The target was the dual-action ribosomal maturation protein DarP from Granulosicoccus.

Target sequence: MIDDELESNMDDSELPDDDQEEISRSQRKREADSVRDLGAHLAELGASELATIPIPEDILGAIHELHRIKAHGARKRQLGFLAKRMRQIDVEPVEAALEKIRQTARANTKNLHLVENWRDRLLGEVEGEGAKDALTAFLDEFVEADRQQFRHMQKQSIAERTAKRPPAATRQLFKAIRDVVMPAQSND

Starting minibinder sequence: MSDDDERRREEYEDEAWEVYEALRRVPGGDERLVELISVILMSDDDERIARAAEAMEDVVERLRRAQ

Here is the predicted structure of the unmutated complex.
Amino acid sequence: MIDDELESNMDDSELPDDDQEEISRSQRKREADSVRDLGAHLAELGASELATIPIPEDILGAIHELHRIKAHGARKRQLGFLAKRMRQIDVEPVEAALEKIRQTARANTKNLHLVENWRDRLLGEVEGEGAKDALTAFLDEFVEADRQQFRHMQKQSIAERTAKRPPAATRQLFKAIRDVVMPAQSND
Amino acid sequence: MSDDDERRREEYEDEAWEVYEALRRVPGGDERLVELISVILMSDDDERIARAAEAMEDVVERLRRAQ
Repeated sequence: MIDDELESNMDDSELPDDDQEEISRSQRKREADSVRDLGAHLAELGASELATIPIPEDILGAIHELHRIKAHGARKRQLGFLAKRMRQIDVEPVEAALEKIRQTARANTKNLHLVENWRDRLLGEVEGEGAKDALTAFLDEFVEADRQQFRHMQKQSIAERTAKRPPAATRQLFKAIRDVVMPAQSND
Repeated sequence: MSDDDERRREEYEDEAWEVYEALRRVPGGDERLVELISVILMSDDDERIARAAEAMEDVVERLRRAQ
């Protein structure tokens, strides 16, 4: 057991610069993986969303080519090319534009849940609250809502749900709630 | 809004509803899909709706292949 292993252990303990280099390489690898994920995220966007993001034309072209590729290996190579090109630009404006798109999406998700919660309450699907009490609360809060219209839609939606029919009335109830709860965000 | 625009919007909404109902039956649903569906159902901008519908189709297709 007299061998080089003991000397190798001593050599390893004398390489703090190598440890710092290894940490730096690991940090650069994580940053490269982050840019690769950003490229993949951009590739999931539609053309209208992409048009709002400040990316060079060759990167946009690479994304469009990626959309045409079906083979897994070729897609992986194209994603690698995209990531390489993105490392050559300042990605902070790209990340900022993407975050703005996702913030809008999160706001829409919050609004979806708000409307969905009212629908579930009106359907009588919330423990501790009856459908009639929920309708009263809804009409009291949204005074411009057509009271007889909502009573009718509620009745039809409950009957539909009870009968396990396709949710046509429930979809109409959802749309009516949306229009009342979120009157035209006239942002357009 | 033209009759063609309203009909197309309803088609996108119906498709998004079908995906959403399927997603609700799966625990830990795809966050990106929920975001896209929320745009389709909640936005009043027809261009955003059309882009979100295209993106939703792309995500659904990728998830189908991964299975």

None of these binders was made or assayed, and all structures and binding effects are computed predictions.

The first variant carried Arg32→Glu in binder helix 2, where the arginine formed a salt bridge with target Glu49. Its complex was predicted to form less readily than that of the starting design, which remained the current lead. Glu32 found no stable partner, and binder Glu35 lost its salt bridge to target Arg102. These lost charge pairs may have contributed.

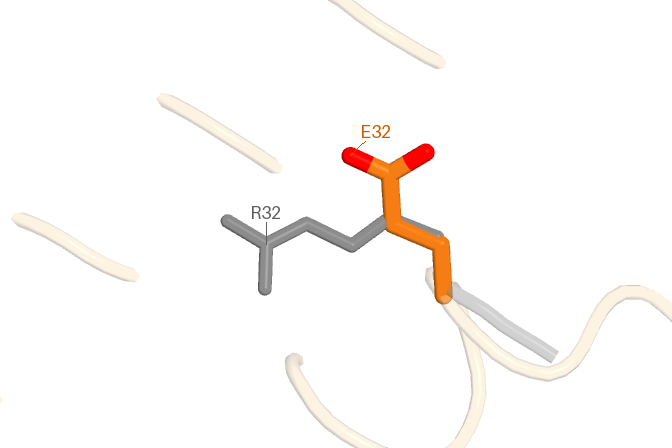
Arg32→Glu, with the old side chain gray and the new one orange; target residues, blue in close-ups, are too distant to appear here. Throughout, dashed lines are the polar contacts of just the one model drawn; some don't hold up in repeat predictions, and the text doesn't count them.

Met42→Phe altered a helix 2 residue nestled among target Asn108, Asn111, Leu112, Phe174, Arg178 and Met182. Predicted binding trailed that of the current lead by a wide margin. The variant could not be placed reliably on the target, suggesting that a site suited to flexible methionine could not accommodate a rigid ring.

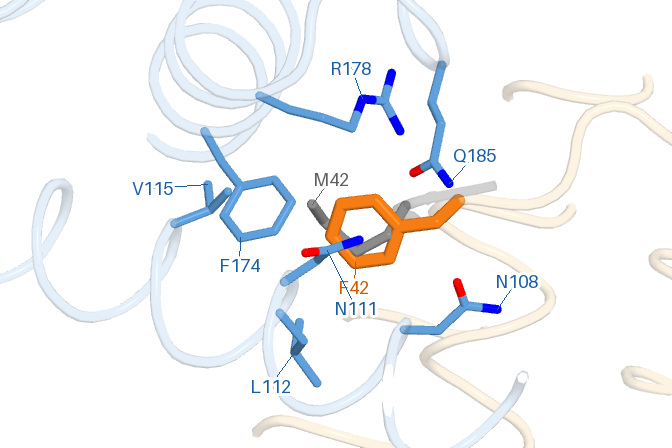
Met42→Phe, with target Asn108, Asn111, Leu112, Phe174 and Arg178.

Trp17→Tyr changed a helix 1 residue that lay against target Arg171 and Phe174. Predicted binding went up, and the variant became the current lead. Tyr17 kept both contacts and added hydrogen bonds to target Arg119 and Thr170. The phenol probably suited this site by combining aromatic packing with a hydroxyl able to reach polar neighbors.

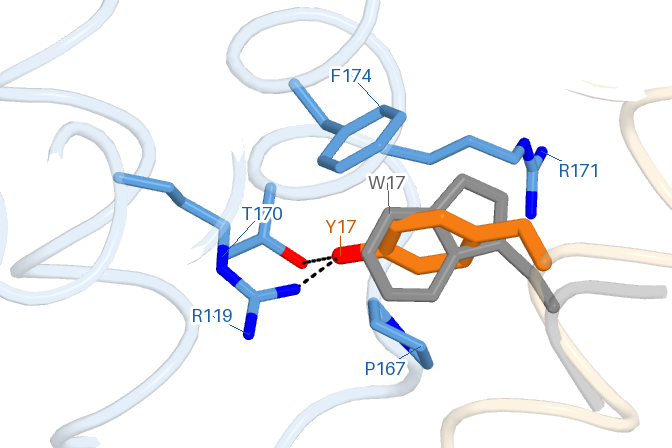
Trp17→Tyr, with target Arg119, Thr170, Arg171 and Phe174.

Arg32→Met replaced a binder arginine that now only grazed target Glu44. The complex was predicted to form far less readily than with the current lead. Met32 made no persistent contact. A hydrophobic side chain may fit this acidic neighborhood poorly, but the contacts did not explain so large a decline.

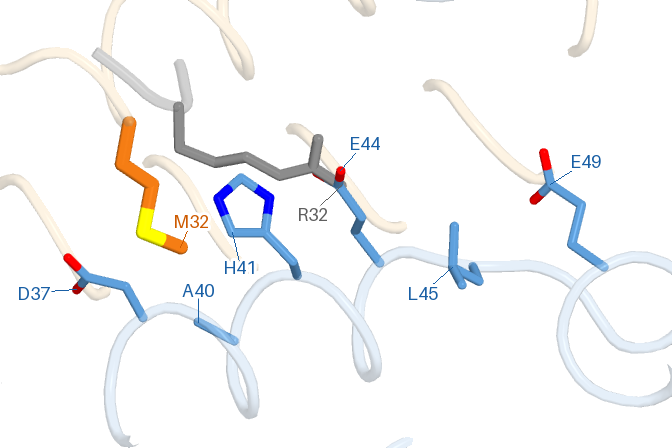
Arg32→Met, with target Asp37, His41, Glu44 and Glu49.

Asp14→Ser was paired with Arg65→Asn. In helix 1, Asp14 rested on target Arg171 and formed salt bridges with it and Lys175, while binder Arg65 in helix 3 had no stable partner. Modelled binding trailed that of the current lead. Ser14 still touched Arg171, Asn65 stayed free, and binder Glu10 paired with Lys175. Removing a carboxylate from this basic patch was the likelier cause, although the mutations were not separated.

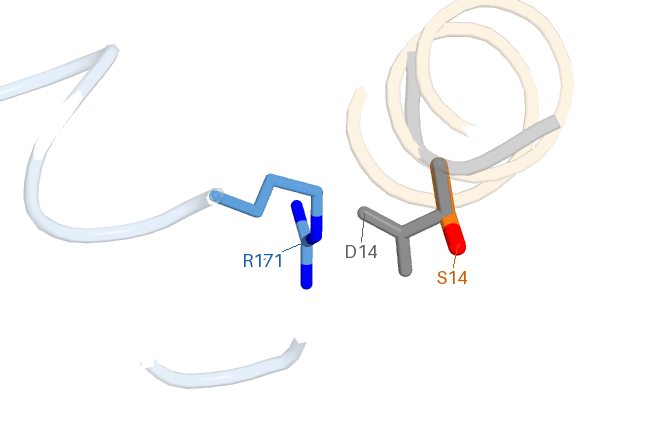
Asp14→Ser, with target Arg171.

Arg32→Asn again changed the binder residue that brushed target Glu44. Predicted binding was flat against the current lead, which was retained. Asn32 had no lasting contact, binder Glu35 parted from target Arg102, and binder Met42 from target Met182. A positive charge at position 32 thus appeared dispensable in this background.

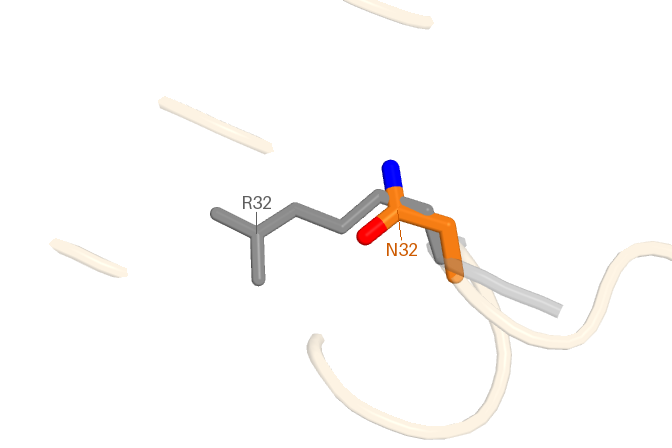
Arg32→Asn, with no target residue near enough to show.

Glu47→Ala and Glu54→Met removed two helix 3 charges, neither in steady contact with the target. The complex was predicted to form about as readily as with the current lead, and the pair was not kept. Neither new side chain engaged the target, consistent with positions outside the interface in this pose.

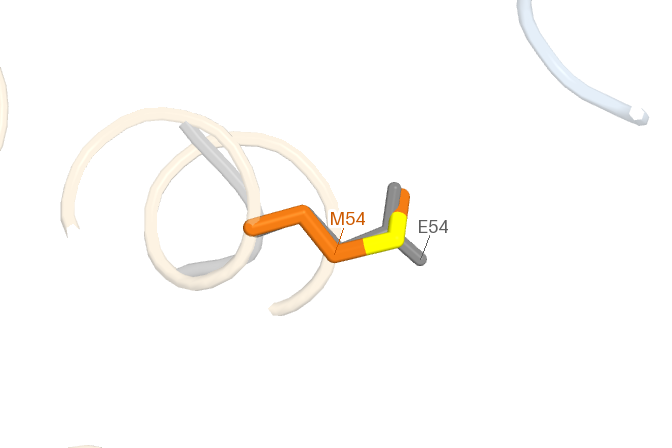
Glu54→Met, with no target residue within drawing range.

Tyr20→Ile replaced a helix 1 ring that lay against target Leu112 and Glu116 and hydrogen-bonded to the latter. Computed binding resembled that of the current lead, which stayed in place. Ile20 only skimmed Glu116. Binder Tyr17 lost its hydrogen bond to target Thr170, while binder Arg24 left both target Asp120 and the like-charged Arg119. Relief of that repulsion may have offset the losses.

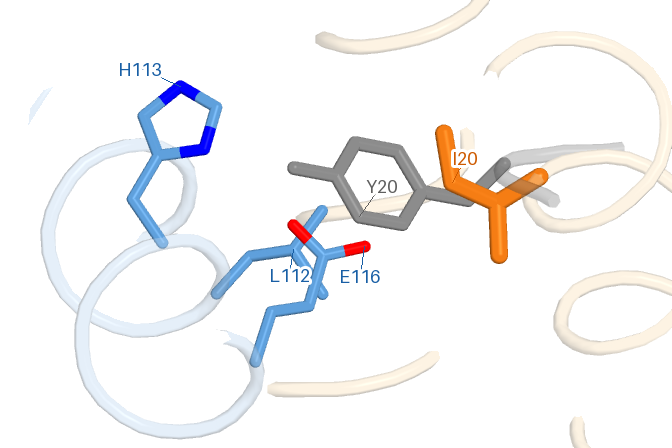
Tyr20→Ile, with target Leu112, His113 and Glu116.

Ala55→Leu enlarged a helix 3 residue touching target Glu44. Predicted binding was level with the current lead, and the mutation was dropped. Leu55 reached the same glutamate, so its bulk apparently found no new hydrophobic surface. Binder Glu35 and Met42 lost their contacts with target Arg102 and Met182, respectively.

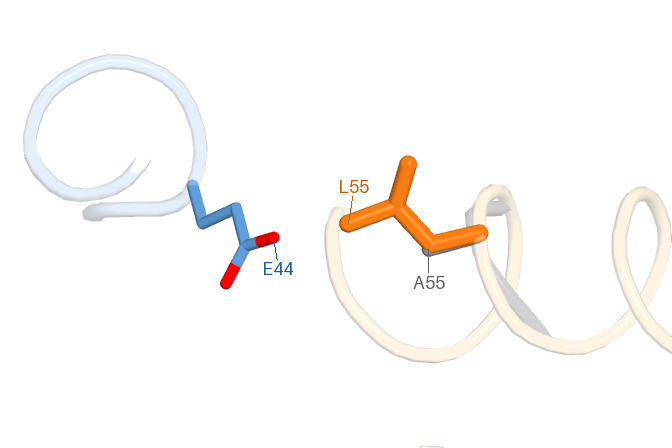
Ala55→Leu, with target Glu44.

Arg51→His and Arg65→Gln replaced helix 3 arginines that had no stable target partners in the current lead. The complex was expected to form about as readily as before, and neither mutation was retained. His51 lightly touched target Gly46 and Ala47, Gln65 remained free, and binder Glu35 lost its bridge to target Arg102. Both mutated positions seemed peripheral in this pose.

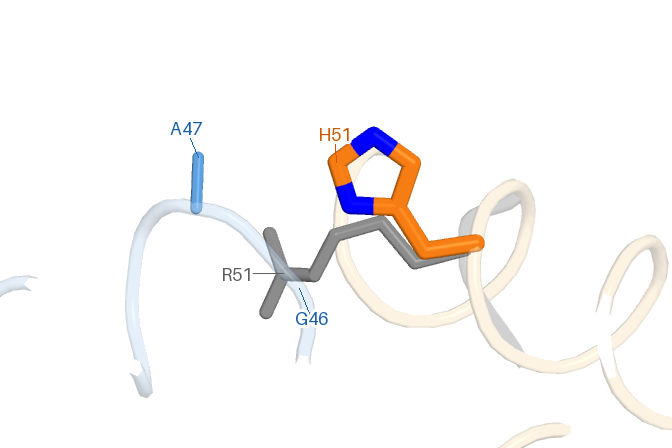
Arg51→His, with target Gly46 and Ala47.

Asp14→Trp and Tyr17→Lys were made together in helix 1. The aspartate paired with target Arg171 and Lys175, and the tyrosine engaged target Arg119, Thr170, Arg171 and Phe174. Predicted binding fell far behind that of the current lead, and no dependable binding mode emerged. Exchanging an acid for bulk and a ring for a cation probably conflicted with this basic surface, though the separate effects were unresolved.

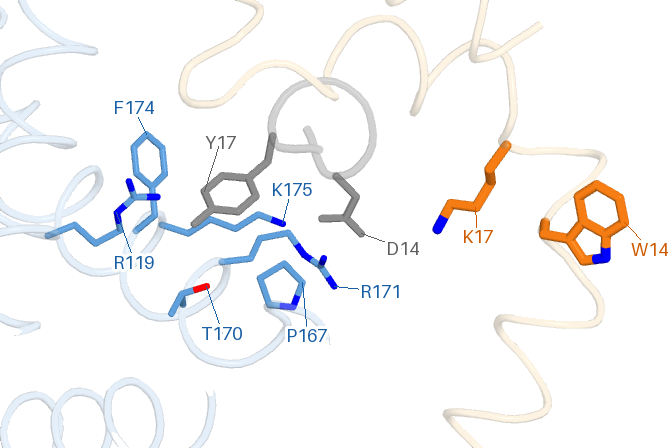
Asp14→Trp and Tyr17→Lys, with target Arg119, Arg171, Phe174 and Lys175.

Glu6→Arg and Glu13→Gln also lay in helix 1, where Glu6 had no regular partner and Glu13 formed salt bridges with target Lys175 and Arg178. Predicted binding rose, making this variant the current lead. Gln13 hydrogen-bonded to Arg178, and Arg6 stayed free. Elsewhere, binder Arg51 met target Leu45, and binder Asp58 met target Arg75. These helix 3 contacts may have helped, but the local changes did not explain the gain, and neither mutation could be credited alone.

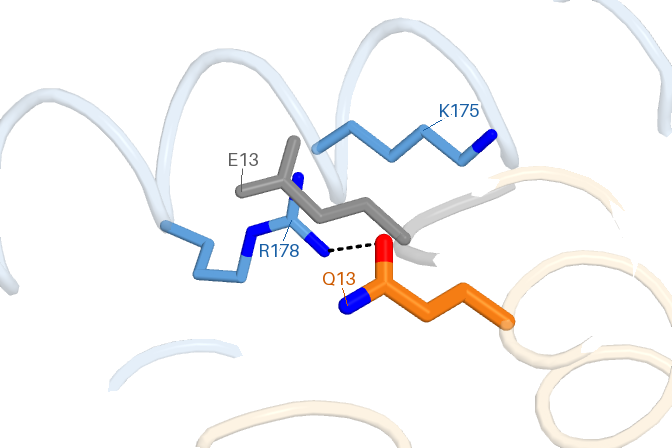
Glu13→Gln, with target Lys175 and Arg178.

Glu21→Tyr was combined with Arg24→His, further along helix 1. The glutamate formed a salt bridge with target Arg119, while the arginine sat near that residue and paired with target Glu116 and Asp120. The complex was predicted to form far less readily than with the current lead. Tyr21 leaned on target Pro167, His24 disengaged, binder Tyr17 lost its hydrogen bonds to target Thr170, and binder Arg51 left target Leu45. Together, the mutations probably dismantled a network of complementary charges.

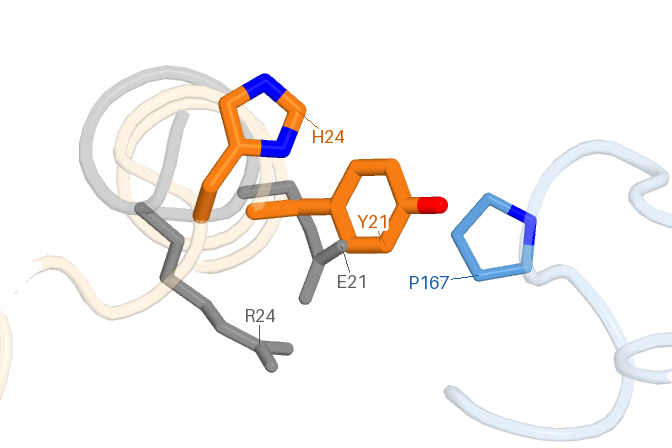
Glu21→Tyr and Arg24→His, with target Pro167.

Gln13→Asn and Glu21→Met changed the binder residues that hydrogen-bonded to target Arg178 and paired with target Arg119, respectively. Modelled binding lagged far behind that of the current lead, with no trustworthy placement on the target. The shorter amide may have fallen short of its partner, and methionine could not supply a salt bridge. Both variants lacking Glu21 fared badly, but neither isolated its role.

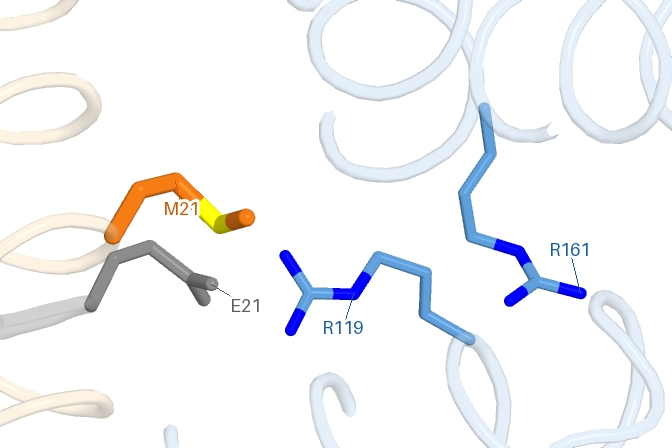
Glu21→Met, with target Arg119 and Arg161.

Tyr17→Asp removed the binder side chain that hydrogen-bonded to target Arg119 and Thr170 and lay against Thr170, Arg171 and Phe174. Predicted binding dropped sharply from the current lead, and the complex could not be modelled with confidence. Despite the nearby arginines, a negative charge apparently could not replace the ring's reach and packing.

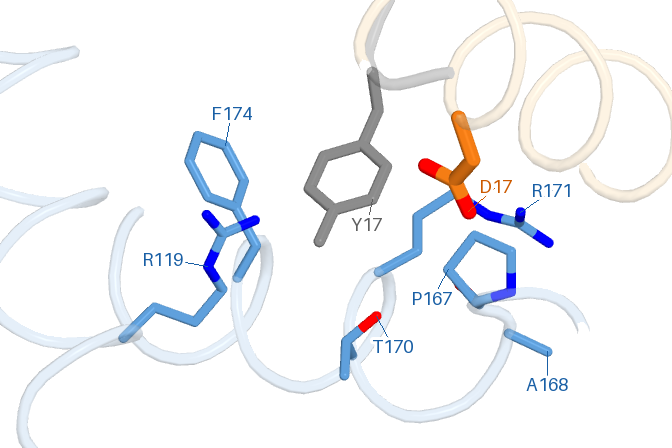
Tyr17→Asp, with target Arg119, Thr170, Arg171 and Phe174.

Ser38→Ala altered a helix 2 residue that sat against target Asn108, Thr109 and Leu112 and hydrogen-bonded to Thr109. The complex was predicted to form about as readily as with the current lead, so serine stayed. Ala38 preserved the packing, suggesting that the hydroxyl mattered little. The binder also shifted, exchanging contacts with target Glu44 and Gly46 for others with Ser48, Glu49 and Ala105.

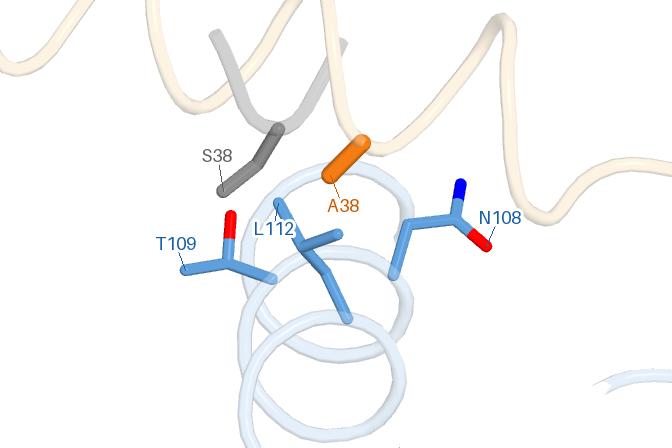
Ser38→Ala, with target Asn108, Thr109 and Leu112.

Tyr20→Phe was paired with Arg48→Glu. The tyrosine touched target Leu112 and hydrogen-bonded to Glu116, while the helix 3 arginine touched target Leu45 and formed a salt bridge with Glu49. Predicted binding surpassed that of the current lead, and both mutations were carried forward. Phe20 lay against Leu112 and Glu116 without the hydrogen bond, and Glu48 merely grazed target Thr104. In a shifted pose, binder Arg32 switched from target Glu44 to Glu49, binder Glu35 met target Ala105, and binder Ser43 gained a backbone hydrogen bond with target Asn108. Binder Leu36 left target Glu44, and binder Tyr17 lost its hydrogen bond to target Thr170. This repositioning may have produced the gain, which could not be assigned to either mutation.

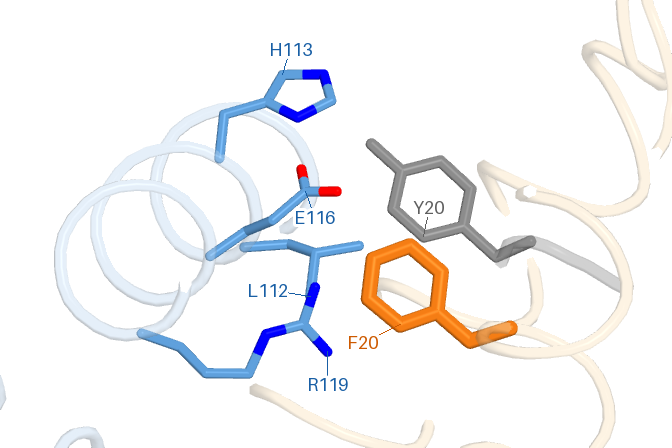
Tyr20→Phe, with target Leu112, His113, Glu116 and Arg119.

Arg51→Glu reversed the charge of a helix 3 residue that now lay along target Ser48, Glu49 and Thr52. Predicted binding went down relative to the current lead. Glu51 touched only Ser48, and hydrogen bonds from binder Ser43 to target Asn108 and from binder Glu54 to target Ser48 disappeared. Repulsion from target Glu49 was a plausible cause, since largely neutral histidine had been tolerated here, albeit in an earlier pose.

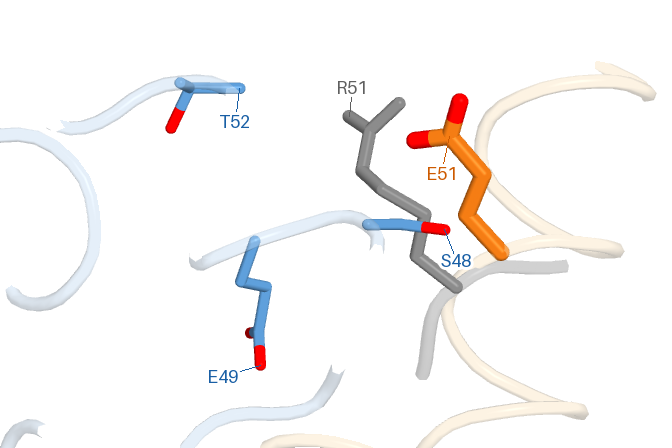
Arg51→Glu, with target Ser48, Glu49 and Thr52.

The best design overall carried Glu6→Arg, Glu13→Gln, Trp17→Tyr, Tyr20→Phe and Arg48→Glu. Its interface was modelled with confidence, and its predicted binding far exceeded that of the starting design.

Final sequence: MSDDDRRRREEYQDEAYEVFEALRRVPGGDERLVELISVILMSDDDEEIARAAEAMEDVVERLRRAQ

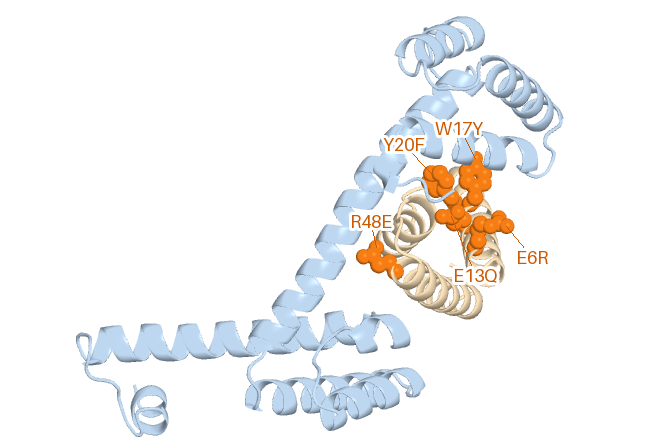
The final complex, with the target pale blue, the binder pale orange and side chains that differ from the start as orange spheres.

The predictions favored a binder anchored by Tyr17 against target Arg171 and Phe174, with its hydroxyl reaching Arg119, and by flexible Met42 among target Leu112, Val115 and Met182. Acidic side chains at binder positions 14 and 21 complemented the target's basic Arg171, Lys175, Arg119 and Arg161, although evidence for their importance came only from paired mutations. With the same caveat, the predictions favored glutamine at position 13, facing target Arg178, phenylalanine at 20, facing target Leu112, and arginine at 24. Either serine or alanine suited position 38, while arginines at 32 and 51 matched the surface around target Glu49.

The predictions disfavored phenylalanine at binder position 42, aspartate at 17, methionine at 32 and glutamate at 32 or 51, as well as combinations that removed the acid at 14 or 21. Overall, this target appeared to reward well-fitted packing surrounded by locally matched charges, while tolerating the loss of several individual hydrogen bonds.